# Side-chain changes in a nanobody against the molybdopterin synthase sulfur carrier subunit

The target was the molybdopterin synthase sulfur carrier subunit from Pseudomonadota.

Target sequence: MITVLFFAQLRETLGCEQLELEASNILTVAQLQSQLQTRGENWQKALGDERVLVAVNQSMAKPDTPVGDGDEVALFPPVTGG

Starting nanobody, numbered sequentially: EVQLVESGGGLVKPGGSLRLSCAASGFTFSDYDAFWFRQAPGKEREFVSAIADSGMRFYADSVKGRFTISRDNAKNSLYLQMNSLRAEDTAVYYCVTQNSSGRELVDYWGQGTLVTVSS

Structure prediction before any mutation:
Amino acid sequence: MITVLFFAQLRETLGCEQLELEASNILTVAQLQSQLQTRGENWQKALGDERVLVAVNQSMAKPDTPVGDGDEVALFPPVTGG
Amino acid sequence: EVQLVESGGGLVKPGGSLRLSCAASGFTFSDYDAFWFRQAPGKEREFVSAIADSGMRFYADSVKGRFTISRDNAKNSLYLQMNSLRAEDTAVYYCVTQNSSGRELVDYWGQGTLVTVSS
Repeated sequence: MITVLFFAQLRETLGCEQLELEASNILTVAQLQSQLQTRGENWQKALGDERVLVAVNQSMAKPDTPVGDGDEVALFPPVTGG
Repeated sequence: EVQLVESGGGLVKPGGSLRLSCAASGFTFSDYDAFWFRQAPGKEREFVSAIADSGMRFYADSVKGRFTISRDNAKNSLYLQMNSLRAEDTAVYYCVTQNSSGRELVDYWGQGTLVTVSS
């Protein structure tokens, strides 16, 4: 299982603080992020923003970063310029 | 009035160390996630490190193992200990905070402190 954590406004927007995903069809951050977006329109709108920050095991990740069983993936909303 | 004021930047040789500080005022710092971002000349701003209000810490892959983020909520302060500095770490470093709960997304940015890593 992959553990997914949602921080800040993502928790509020998605109504979800944490979930578990099976790792069998997910190889990368991009695939994980795409799978989450299939859960509904609010998921697509919140997580489709390229500025969303993604970390794997507390290290910031790129779309091609590998993700596998036992990994912890954290998502943050965009940090906008002030 | 909200303020984030960075300090501790300067010129350092490769392999050296610096400690950046950020003093926060005008808001409840402990309710915010805090970040360091940096911008090198001619490049876009990039994430360096984050510390959530829970204390959970996050790092860019390029700095993990060399940089340590910390916070002291009693002093309304955010810190970045930078060790084993490299030329590619040369940038303006920004203190950033973002609310960790609530409906609206609110983020504050400091003015930045310059770090130059050069022989």

All structures and effects on binding were computed, not measured.

## 1. Positions 58 and 59

With tryptophan in place of Phe58 and phenylalanine in place of Tyr59, both in the binder's CDR2, predicted affinity fell. Trp58 still lay against the target's Phe7, Ala55, Gln58, Ala74 and Phe76, and Phe59 kept the backbone hydrogen bonds to target Gln58 and Met60. Binder Met56 lost contact with Gln58, but neither change could be blamed individually. The starting nanobody remained the reference.

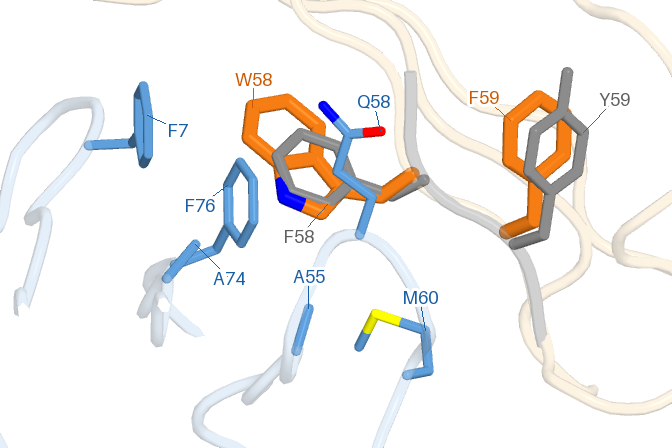
Tryptophan in place of Phe58 and phenylalanine in place of Tyr59 (old side chains gray, new orange), with target residues including Phe7, Gln58 and Met60 (blue). In every panel, a dashed line is a polar contact in that particular model; the description keeps to bonds found in a majority of the models.

## 2. Position 57

With threonine in place of Arg57, the target was predicted to be held about equally tightly. This CDR2 residue went from grazing target Gln58 to bonding with it through the backbone, which requires no particular side chain. The change was not kept.

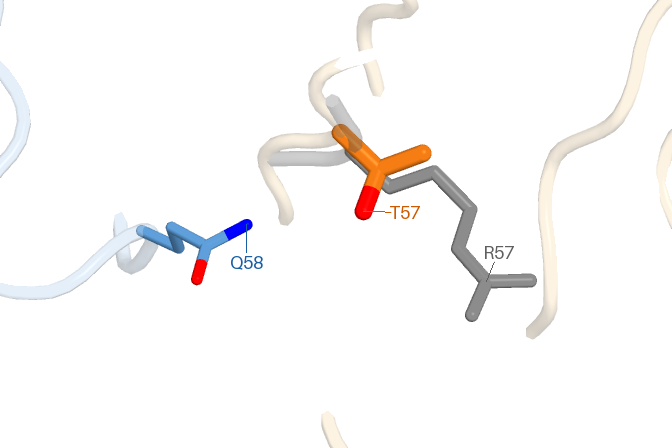
Threonine in place of Arg57, with target Gln58.

## 3. Positions 59 and 98

For this binder, leucine in place of Tyr59 plus threonine in place of Gln98 hindered modelled binding. Leu59 preserved the backbone pairing, but in CDR3 the shorter Thr98 lost the hydrogen bond to the target's Pro78 backbone. Binder Lys64 also let go of target Asn57 and Ser59. Both changes were dropped.

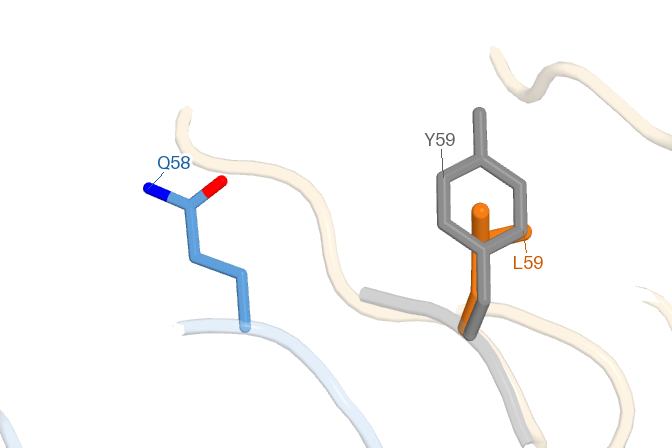
Leucine in place of Tyr59, with target Gln58.

## 4. Position 102

Leucine in place of Gly102 versus the reference: the predicted advantage went to the reference. Glycine's backbone hydrogen bond from CDR3 to target Gln9 gave way to faint contact with Gln9 and Glu12. Gains elsewhere, including a salt bridge from binder Asp53 to target Arg11, apparently did not compensate.

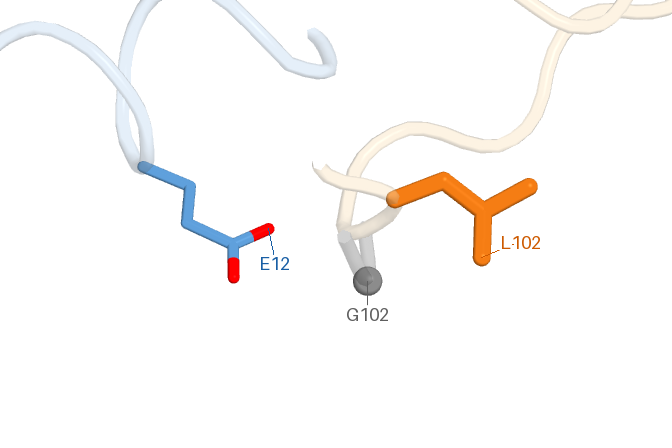
Leucine in place of Gly102, with target Glu12.

## 5. Position 103

When CDR3 received glutamate in place of Arg103, predicted affinity held. Arginine had only brushed target Gln9, whereas glutamate bonded to it through the backbone. Charge seemed to matter little here, and the reference stayed.

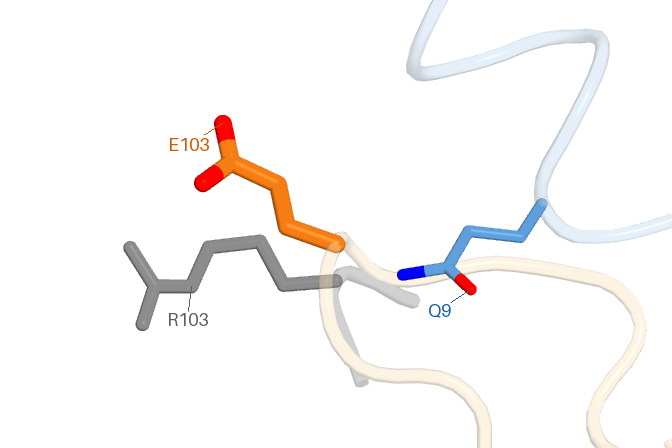
Glutamate in place of Arg103, with target Gln9.

## 6. Position 102

With asparagine in place of Gly102, the target was expected to be held more weakly. Hydrogen bonds to target Glu12 and Thr13 replaced the one to Gln9, suggesting that new polar contacts need not repay a lost one. Glycine stayed.

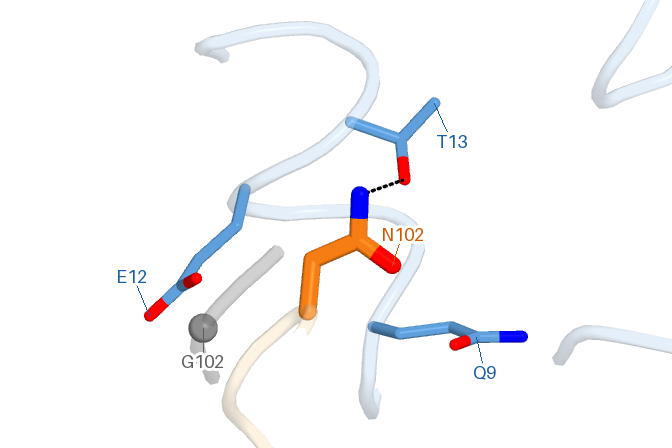
Asparagine in place of Gly102, with target Gln9, Glu12 and Thr13 and the old binder overlaid on the new pose.

## 7. Position 58

Tyrosine in place of Phe58 hindered predicted binding and was discarded. The ring lost contact with target Phe7, and binder Lys64 lost its bond to the target's Asn57 backbone. The added hydroxyl may have suited this largely nonpolar patch poorly.

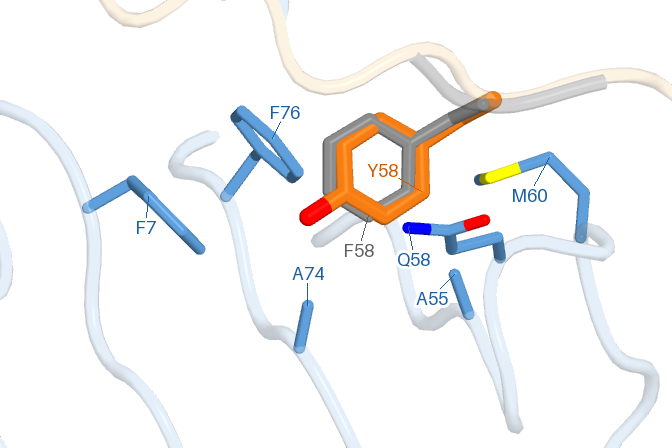
Tyrosine in place of Phe58, with target residues including Phe7, Ala55 and Phe76.

## 8. Position 35

Against tyrosine in place of Phe35, the reference kept the computed advantage. Either ring at this CDR1 position rested on target Val79, so the contacts did not explain the result.

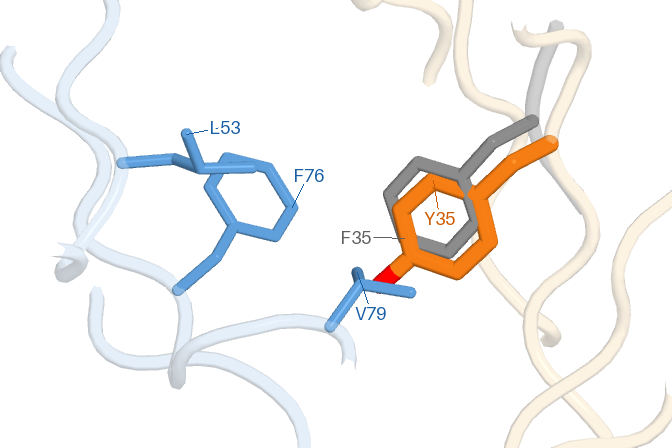
Tyrosine in place of Phe35, with target Leu53, Phe76 and Val79.

## 9. Position 103

When serine was put in place of Arg103, predicted affinity stayed about level. Serine only skimmed target Gln9 and Glu12, again suggesting that this side chain contributed little. Arginine was retained.

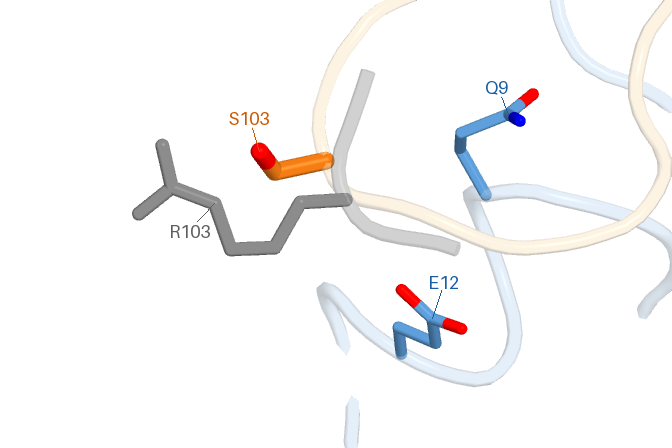
Serine in place of Arg103, with target Gln9 and Glu12.

## 10. Positions 33 and 56

With lysine in place of Asp33 and aspartate in place of Met56, the predicted hold on the target was far weaker. Previously, Asp33 in CDR1 had grazed target Ala8 and Phe76, while Met56 leaned on target Gln58. The variant could not be placed reliably, leaving no contacts to interpret, and was dropped.

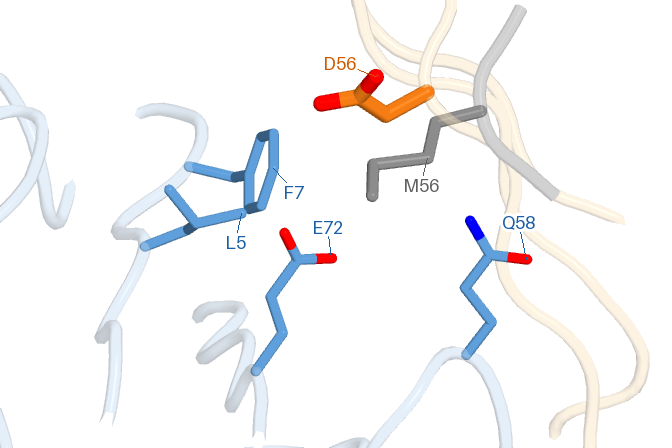
Aspartate in place of Met56, with target Leu5, Phe7, Gln58 and Glu72.

## 11. Positions 102 and 105

For this binder, tyrosine in place of Gly102 together with serine in place of Leu105 helped predicted binding. Locally, CDR3 lost contacts: position 102 gave up its bond to target Gln9, and position 105 its packing against Gln9 and Pro77.

Elsewhere, binder Asp33 and Phe35 settled against target Phe76, and binder Arg45 bonded to the target's Gly81 backbone, although binder Lys64 and Ser100 lost contacts. The benefit may therefore have come from a wider readjustment. This variant became the reference.

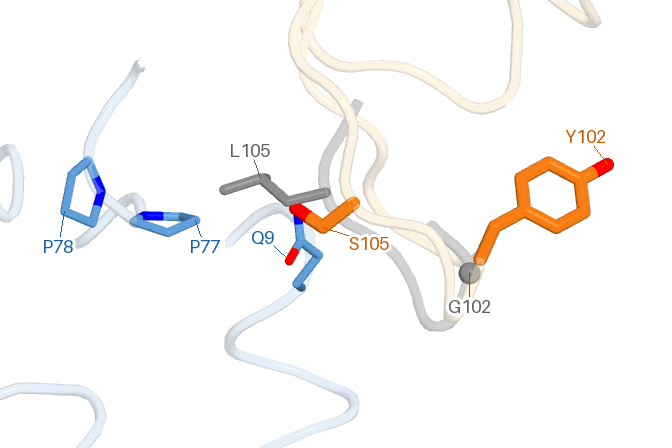
Serine in place of Leu105 and tyrosine in place of Gly102, with target Gln9, Pro77 and Pro78.

## 12. Position 58

Tryptophan in place of Phe58 versus the new reference: the prediction favored the reference by a wide margin. Phenylalanine had fitted against the target's Phe7 and Phe76 patch, whereas this variant had no dependable pose. Bulk was a possible cause, although tryptophan had been accommodated in variant 1.

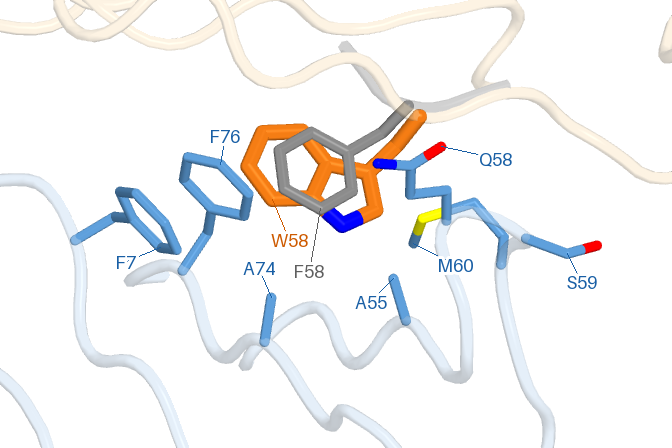
Tryptophan in place of Phe58, with target residues including Phe7, Gln58 and Phe76.

## 13. Position 98

When leucine was put in place of Gln98, predicted affinity fell. Leucine touched target Ala8, Pro77 and Val79 but could not reproduce glutamine's hydrogen bonds to the Pro77 and Pro78 backbone. Binder Arg45 and Trp109 lost bonds too. As in variant 3, the long polar side chain seemed valuable, and it stayed.

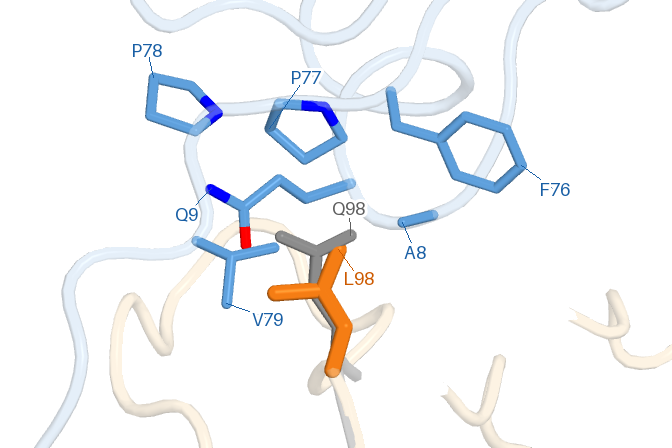
Leucine in place of Gln98, with target residues including Ala8, Pro77 and Pro78.

## 14. Position 107

With asparagine in place of Asp107, the target was predicted to be held more tightly. This CDR3 residue kept its contacts with target Val79 and the Thr80 backbone and added a hydrogen bond to Thr80's side chain. An amide can both donate and accept, which may have helped. Although binder Asp53 lost its salt bridge to target Arg11, the change was carried forward.

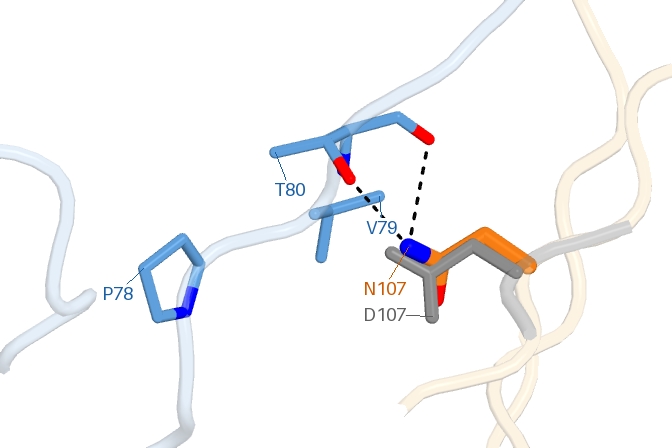
Asparagine in place of Asp107, with target Pro78, Val79 and Thr80.

## 15. Position 102

Glycine in place of Tyr102 helped modelled binding. Packing against target Glu12 gave way to backbone hydrogen bonds with Gln9 and Glu12. Binder Asn99 also engaged Gln9, though Asn107 lost some contacts. Glycine's flexibility probably suited the loop, and variant 11 may have advanced despite its tyrosine. The reversion entered the reference.

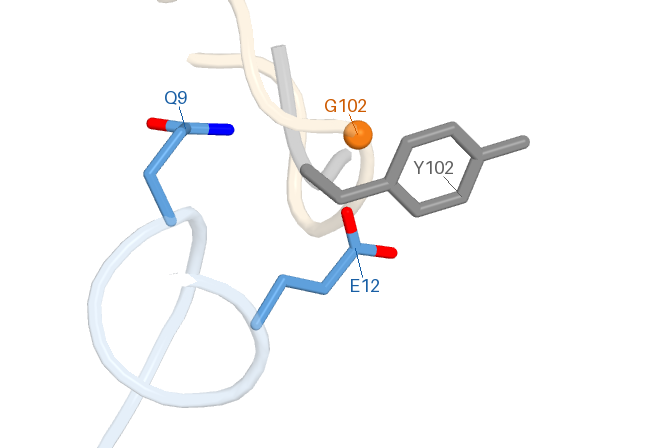
Glycine in place of Tyr102, with target Gln9 and Glu12.

## 16. Positions 56 and 107

Against arginine in place of Met56 plus serine in place of Asn107, the reference kept a large predicted advantage. Arg56 traded packing on target Leu5 and Gln58 for a salt bridge to Glu72, while the shorter Ser107 scarcely reached target Thr80. Binder Phe35 also left target Phe76. Either change could have been responsible.

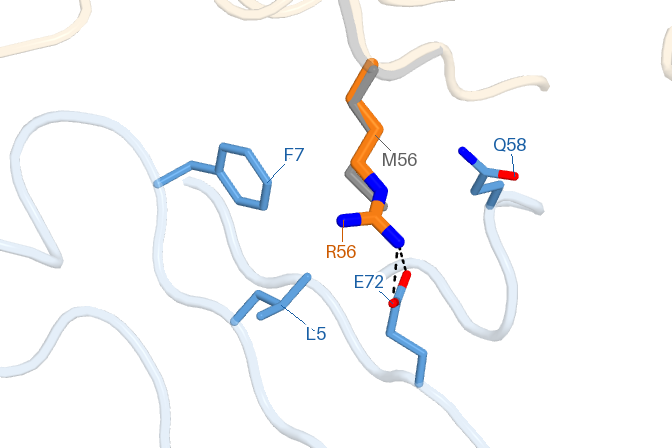
Arginine in place of Met56, with target Leu5, Phe7, Gln58 and Glu72.

## 17. Positions 52 and 101

With proline in place of Ala52 and tyrosine in place of Ser101, predicted affinity rose. In CDR2, Pro52 reached target Phe76 as well as Phe7. In CDR3, Tyr101 exchanged a backbone bond to target Gln9 for packing against Arg11. The added packing, from either or both, plausibly outweighed the bonds that binder Gly102 and Arg103 lost to target Glu12. Both changes were kept.

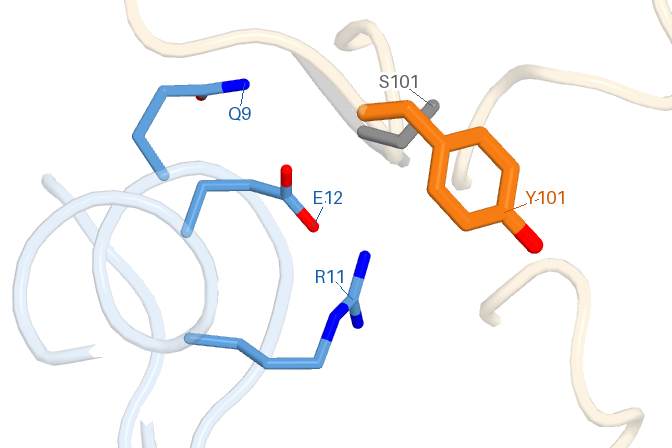
Tyrosine in place of Ser101, with target Gln9, Arg11 and Glu12.

## 18. Positions 33 and 58

With serine in place of Asp33 and asparagine in place of Phe58, the target was expected to be held far more weakly. Ser33 made no consistent contact, and the small, polar Asn58 lost target Phe7, Ala55 and Ala74. Losing the ring was a plausible cause, though not an isolated one. The reference stood.

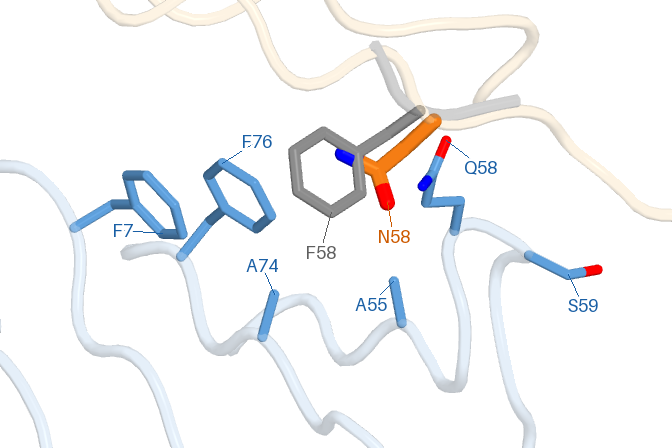
Asparagine in place of Phe58, with target residues including Phe7, Ala55 and Ala74.

## What the predictions favor

The best design was variant 17, predicted to bind far better than the start, with a confidently modelled interface. It carried proline in place of Ala52, tyrosine in place of Ser101, serine in place of Leu105 and asparagine in place of Asp107.

Final sequence: EVQLVESGGGLVKPGGSLRLSCAASGFTFSDYDAFWFRQAPGKEREFVSAIPDSGMRFYADSVKGRFTISRDNAKNSLYLQMNSLRAEDTAVYYCVTQNSYGRESVNYWGQGTLVTVSS

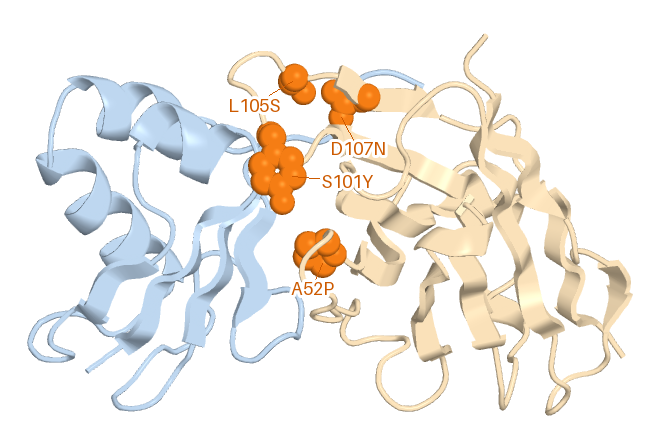
The final complex, with the target pale blue, the binder pale orange and side chains differing from the start as orange spheres.

The predictions favored nonpolar cover for the target's Phe7, Phe76 and Val79, supplied by binder Phe58, Pro52, Phe35, Phe37 and Trp109. Alongside, binder Tyr59 paired its backbone with target Gln58 and Met60.

In CDR3, they favored the amides of Gln98 and Asn107 for bonding to target Pro78 and Thr80, and glycine at 102 beside target Gln9. Binder position 103 was tolerant, while Pro52, Tyr101 and Ser105 were supported only as parts of paired changes.

The changes to avoid were enlarging Phe58, adding a hydroxyl to it or Phe35, and making position 98 nonpolar. Charged replacements for binder Met56 also fared badly in the models, though neither was tested alone.